The target is a DUF91 domain-containing protein.

Target sequence: MMCEEMGFNAVKELSTIDGARIDLAILRENEKILAIEFENSYKWIKQRVLYNAIKVHRDGFSRLWIVYPFNNKPLRNSWVGSFIEELGVEVEVVHPKEVEEKVRNFLASLVGYDSKL

Starting nanobody, numbered sequentially along its chain: QVQLQESGGGSVQAGGSLKLSCAASGRILVVLLMGWFRQAPGQDREFVATIDLLGDTHYADSVKGRFTISRDNAKNTGYLQMNSLKPEDTAVYYCAAIVDPRRLDPNNFDYWGQGTQVTVSS

Modelled complex:
Amino acid sequence: MMCEEMGFNAVKELSTIDGARIDLAILRENEKILAIEFENSYKWIKQRVLYNAIKVHRDGFSRLWIVYPFNNKPLRNSWVGSFIEELGVEVEVVHPKEVEEKVRNFLASLVGYDSKL
Amino acid sequence: QVQLQESGGGSVQAGGSLKLSCAASGRILVVLLMGWFRQAPGQDREFVATIDLLGDTHYADSVKGRFTISRDNAKNTGYLQMNSLKPEDTAVYYCAAIVDPRRLDPNNFDYWGQGTQVTVSS
């Protein structure tokens, strides 16, 4: 996967110590860079996003992307979004068509200052 | 691998109160949906209350206004405060839980406790 070309490891279905699984985790050595969760249903979406935020927080991630194909905004006008920020997890909702490019750009930005040398 | 343990059952006179607890243990992150059900001898198990991870609650009509479900997410523990108890509330009370977001269906709980007896005398 392109993540390895930039020095990152992509791990599918990363098991957590609490017995849960993270759909896709981006790591650099032991550094927890980005957690990605795929949500293909609008049902219970606020509950699922809160669950995912707790899950990735407990496993040491501070960034969570929710891949979500619908036009409604699951955290808009919601105390859940503010609560997740206070937990220390930055949550972003990403469309499936955009996720690959967005991951590529994000990872490139993390190593971008080294390229100025 | 998940176990649920109820506590707080007992005997009380009509008009009294009890608070039930349900502690979830095992390899779990958090309980997504917790429910209370009850079963009197010779009858089907009936729904009492549910609470989800956001704190949204649902109650059976027979207990609305008298029972309050709550939860402590940090402890994976749920509670059922039962006030103004009536003899018809006498039953074994069961805690139930859903812990897998891919199986989130309030009509199909995966894990059940062993039950705690509540007896309300006239």
């Amino acid at each position: 996967m392109m993540c390895e070309e930039m020095g990152f490891n992509a791990v599918k279905e990363l098991s957590t110590i609490d017995g849960a699984r993270i759909d896709l985790a981006i790591l650099r050595e032991n550094e927890k860079i980005l957690a990605i969760e795929f949500e293909n249903s609008y049902k219970w979406i606020k509950q699922r996003v809160l669950y995912n935020a707790i899950k990735v927080h407990r496993d040491g991630f501070s960034r969570l992307w929710i891949v979500y194909p619908f036009n409604n905004k699951p955290l808009r006008n919601s105390w859940v979004g503010s609560f997740i920020e206070e937990l220390g997890v930055e949550v972003e909702v990403v469309h499936p068509k955009e996720v690959e490019e967005k991951v590529r750009n994000f990872l490139a930005s993390l190593v971008g200052y080294d390229s100025k040398l | 691998q998940v176990q649920l343990q109820e506590s707080g059952g007992g005997s009380v006179q009509a008009g009294g109160s009890l608070k039930l607890s349900c502690a979830a243990s095992g390899r779990i992150l958090v309980v997504l949906l917790m429910g209370w059900f009850r079963q009197a001898p010779g009858q089907d198990r009936e729904f009492v209350a549910t609470i989800d991870l956001l704190g949204d609650t649902h109650y059976a009509d027979s207990v609305k206004g008298r029972f309050t479900i709550s939860r402590d997410n940090a402890k994976n523990t749920g509670y059922l405060q039962m006030n103004s108890l009536k003899p018809e509330d006498t039953a074994v009370y069961y805690c139930a839980a859903i812990v897998d977001p891919r199986r989130l269906d309030p009509n199909n709980f995966d894990y059940w406790g062993q039950g705690t007896q509540v007896t309300v005398s006239s």

All structures and binding outcomes here are predictions from modelled complexes, not measurements.

Problem: How is binding affected by P101Y, in the binder's CDR3?

Solution: Very negatively, the prediction says. P101 rests against target Y51 while its backbone hydrogen-bonds to target R48. With tyrosine there, no reliable pose emerges, perhaps because proline's rigid ring shapes the loop for those contacts. The starting design remains the incumbent, our best so far.

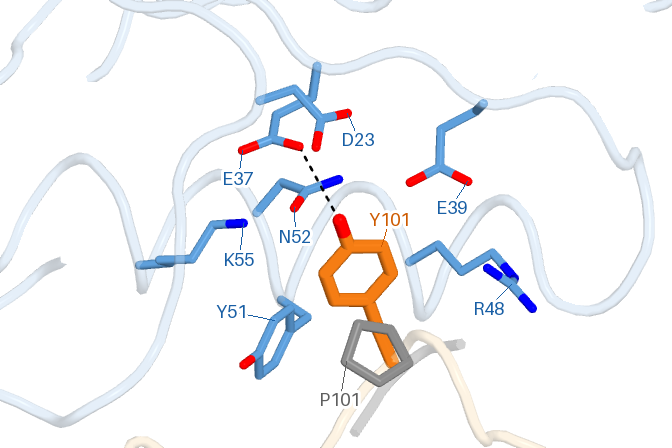
P101Y, with the old side chain gray, the new one orange, and target residues including R48 and Y51 blue. Dashes in these pictures mark polar contacts in a single prediction; a bond that most other predictions lack is treated as absent in the text.

Problem: Would L32S, in CDR1, be expected to raise or lower binding?

Solution: Lower it sharply, most likely. Binder L32 also leans on target Y51, and the variant has no convincing placement. Small, polar serine is probably a poor substitute against an aromatic ring.

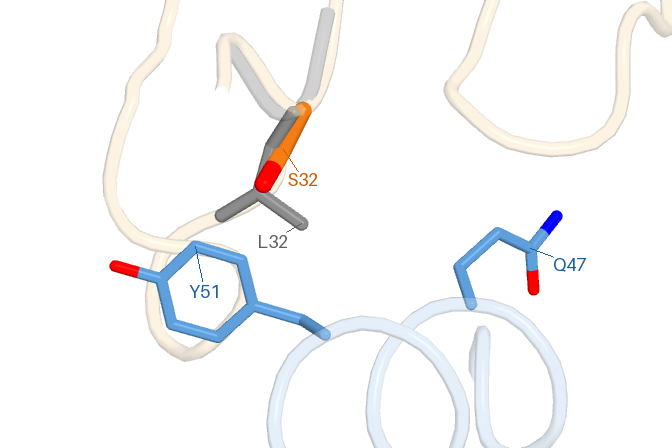
L32S beside target Q47 and Y51.

Problem: Should we expect L54F in CDR2, with L104V in CDR3, to boost binding?

Solution: No, expect a steep decline. Binder L54 nestles among target K46, Q47, L50 and W79, while binder L104 meets target W44. The variant has no dependable pose. Crowding at 54 or lost reach at 104 could be responsible.

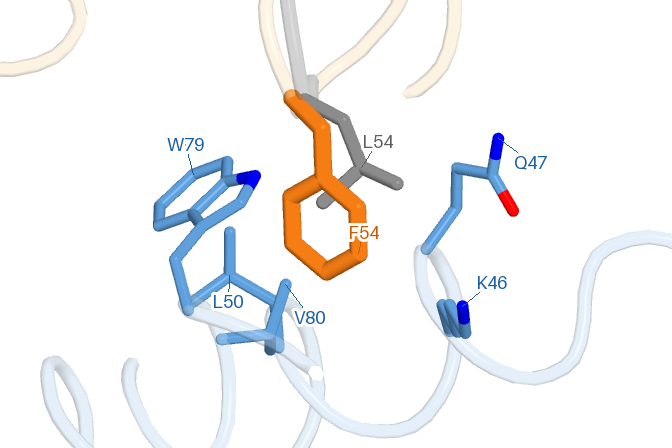
L54F, overlaid on the incumbent's pose, near target K46, L50 and W79.

Problem: What effect do D56W, in CDR2, and L104I have together?

Solution: A very unfavourable one: predicted binding suffers badly. Binder D56 only grazes target Q47, and L104 lies against target W44. With a bulky tryptophan and a differently branched isoleucine, the pose becomes uncertain, and neither edit can be singled out.

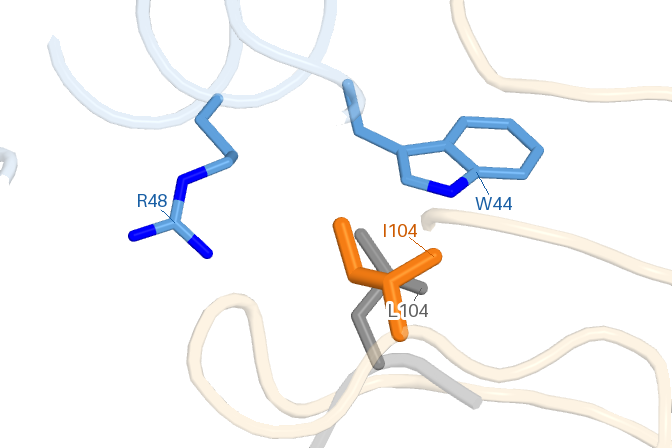
L104I beside target W44 and R48.

Problem: How does binding respond to L53I, in CDR2?

Solution: Positively, in the model. Binder L53 touches target L50 and Y51, and isoleucine keeps both while adding Q47. Branching closer to the backbone may suit this stretch of helix. The gain comes even though binder R27 loses its hydrogen bond to the target's T16 backbone and its packing against G19, and binder D52 parts from target W44. This variant becomes the incumbent.

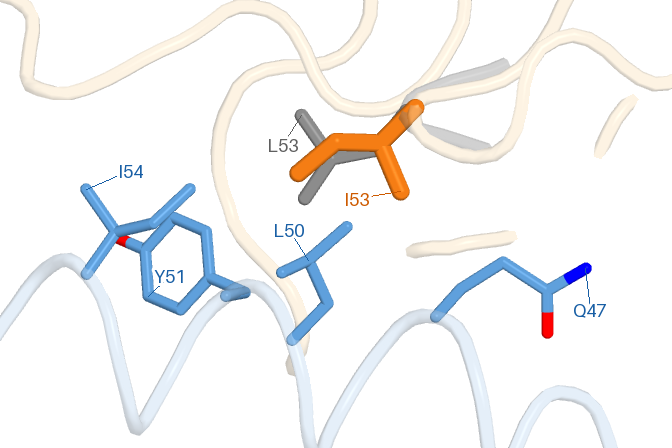
L53I among target Q47, L50, Y51 and I54.

Problem: Relative to the incumbent, would P106Y in CDR3 raise or lower binding?

Solution: Lower it, the model predicts. Proline and tyrosine both sit against target W44, so the contacts don't explain the drop. Proline's stiffness may matter to the loop.

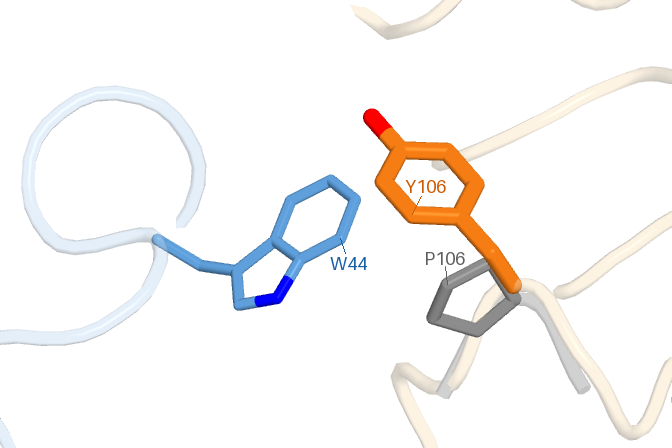
P106Y next to target W44.

Problem: Should we expect a boost from I53M plus L104F?

Solution: No, expect binding to fall a long way. Binder I53 fits against target Q47, L50 and Y51, and binder L104 against target W44. The longer methionine and larger phenylalanine leave no trustworthy pose, and this pair alone can't show which is at fault.

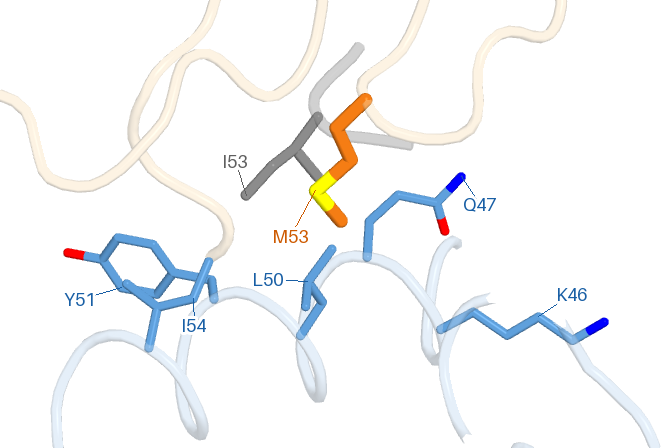
I53M near target K46, Q47, L50 and Y51.

Problem: How would you characterise the effect of L29F and L33P, both in CDR1?

Solution: Strongly unfavourable for predicted binding. Binder L29 is tucked among target D18, Y51, I54, K55 and R58, whereas binder L33 has no consistent partner. The variant can't be placed reliably. Phenylalanine might overfill the site, or proline might distort the backbone.

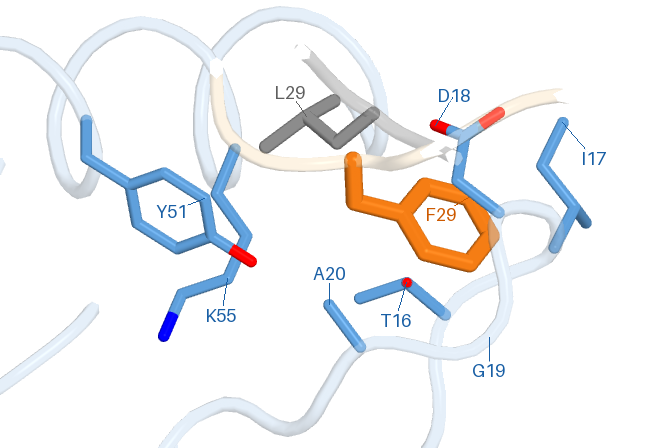
L29F, overlaid on the incumbent's pose, near target D18, Y51 and K55.

Problem: How is binding affected by L29T together with L54D?

Solution: Negatively, by a wide predicted margin. Binder L29 covers target Y51 and I54, and in the incumbent L54 reaches target V80 as well as L50 and W79. The variant finds no clear pose, plausibly because polar replacements are costly to bury on these greasy surfaces.

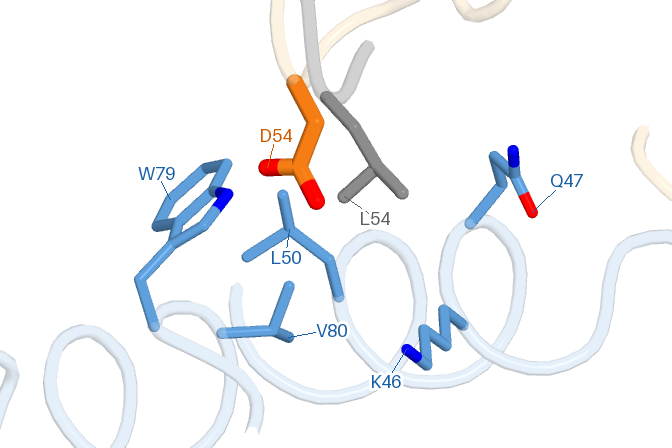
L54D, overlaid on the incumbent's pose, near target L50, W79 and V80.

Problem: Would R27L in CDR1, paired with L104E, be expected to raise or lower binding?

Solution: Lower it greatly, most likely. Binder R27 only brushes target D18 and G19, while L104 lies on target W44. No credible pose results. Glutamate may suit tryptophan poorly, but removing a positive charge near D18 could also hurt.

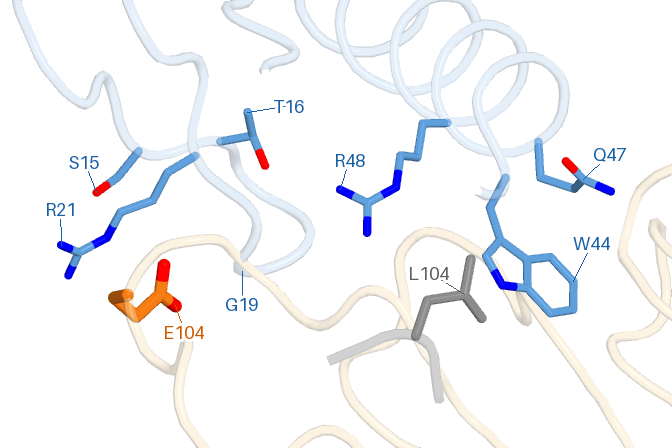
L104E, overlaid on the incumbent's pose, with target W44, Q47 and R48.

Problem: Should we expect D52I in CDR2, with L104I, to boost binding?

Solution: No, expect a large decline. Binder D52 touches and hydrogen-bonds to target Q47, a bond isoleucine's side chain cannot make. The variant's pose is unresolved, though the change beside target W44 at binder position 104 may share the blame.

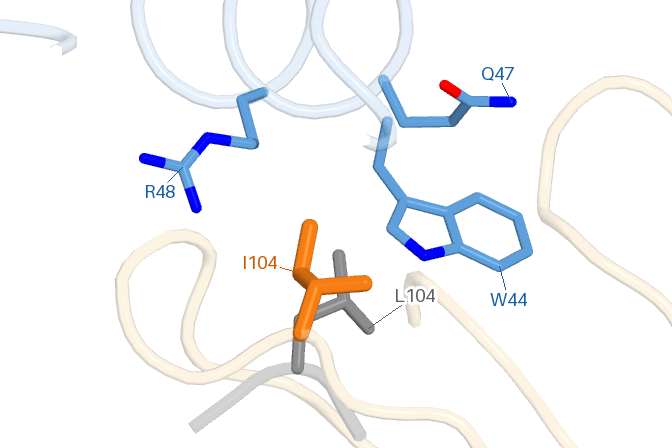
L104I near target W44, Q47 and R48.

Problem: What is the effect of I53M on its own?

Solution: Very unfavourable: modelled binding suffers heavily. Methionine meets target Q47, L50 and Y51 just as isoleucine does, and binder L33 and D52 even gain contact with target W44. The contacts don't account for the loss, though a long, flexible chain may fit less snugly. This edit could be enough to explain the earlier result with L104F.

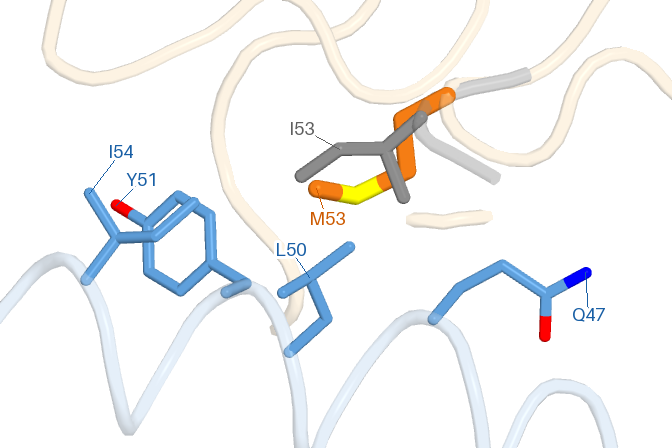
I53M among target Q47, L50, Y51 and I54.

Problem: How is binding affected by L104Y?

Solution: Negatively, according to the prediction. Tyrosine keeps leucine's contact with target W44 and extends to target Q47. Reaching further brings no net benefit, which suggests that leucine's shape is the better match.

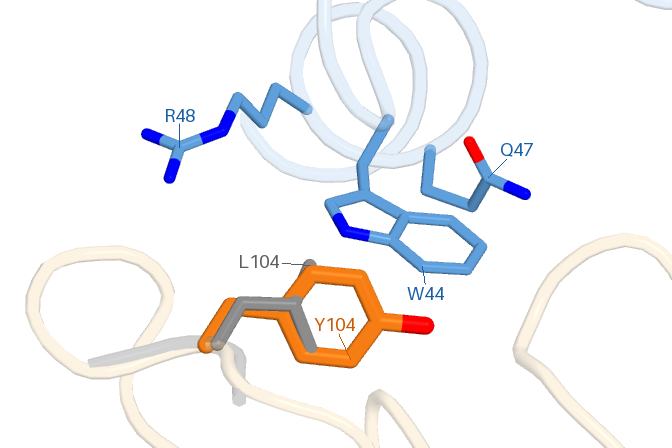
L104Y beside target W44, Q47 and R48.

Problem: Would L54V, with D110G in CDR3, be expected to raise or lower binding?

Solution: Raise it, most likely. Valine keeps leucine's contacts with target K46, Q47, L50 and V80 but gives up W79. Binder R27 regains its packing against target G19, as does binder D52 against target W44. A smaller side chain may let the loops settle better. Position 110 has no lasting target contact before or after, but glycine could act through loop shape or charge, so neither edit takes sole credit. Both join the incumbent.

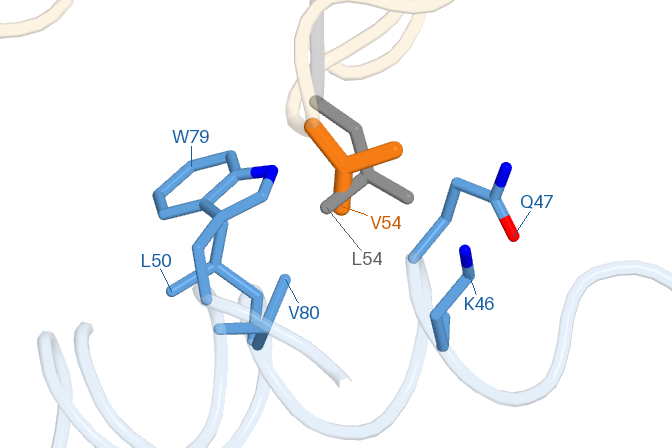
L54V among target K46, Q47, L50, W79 and V80.

Problem: Should we expect R102D, in CDR3, to boost binding?

Solution: No, expect a severe drop. Binder R102 just skims target R21, so swapping a like charge for an opposite one looks attractive. Yet the variant has no reliable pose, which such a slight contact doesn't explain.

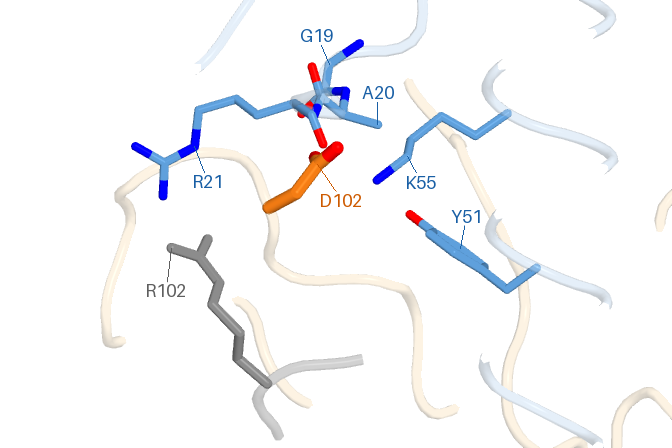
R102D, overlaid on the incumbent's pose, near target R21, Y51 and K55.

Problem: How would you characterise the effect of L29W?

Solution: Highly unfavourable for computed binding. Tryptophan keeps leucine's neighbours and adds target A20, but the backbone hydrogen bond to target R58 disappears. Binder R27 also comes away from target G19, and binder V54 from target K46. The large ring probably nudges the interface out of alignment.

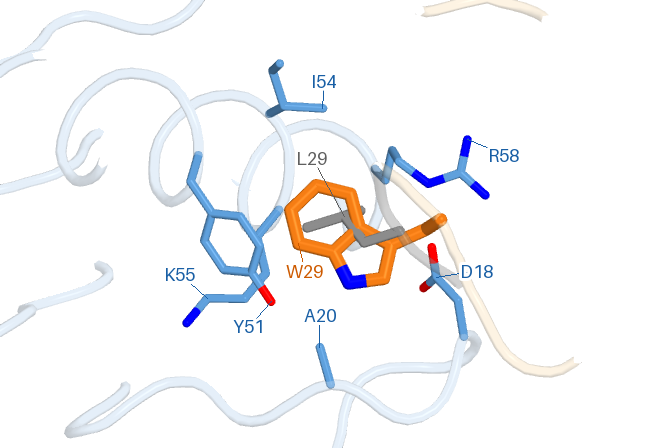
L29W among target D18, A20, Y51 and R58.

The best design carries L53I, L54V and D110G. It is predicted to bind far better than the start, with moderate confidence in its modelled interface.

Final sequence: QVQLQESGGGSVQAGGSLKLSCAASGRILVVLLMGWFRQAPGQDREFVATIDIVGDTHYADSVKGRFTISRDNAKNTGYLQMNSLKPEDTAVYYCAAIVDPRRLDPNNFGYWGQGTQVTVSS

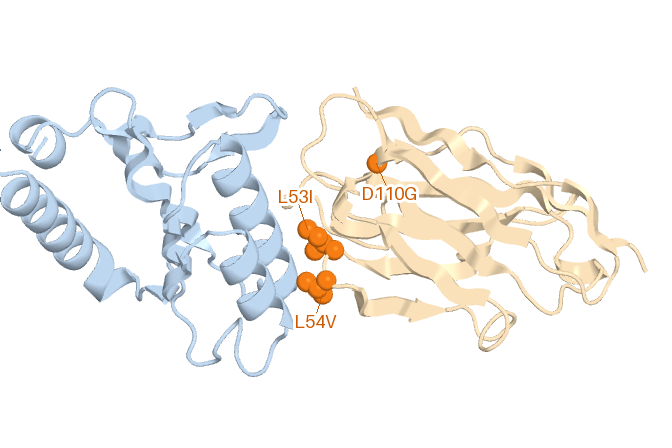
The final complex, with the target pale blue, the binder pale orange, and side chains that differ from the start as orange spheres.

The predictions favour a binder that lays compact, nonpolar side chains along the target helix around L50 and Y51. Binder L29, V30, L32, I53 and P101 all converge on target Y51. Position 53 prefers isoleucine to leucine or methionine, and valine works at 54, at least alongside G110. Against target W44, the preferred partners are binder L104 and P106. Hydrogen bonds complete the fit, from binder D52 to target Q47, and from the backbones of binder L29 and P101 to target R58 and R48, respectively.

The predictions argue against tryptophan at binder position 29, tyrosine at 101, 104 or 106, serine at 32 and a reversed charge at 102. Polar replacements at 29, 54 and 104 also look risky, though they appear only in paired edits. On this surface, a side chain that fits seems to count for more than one that reaches extra neighbours.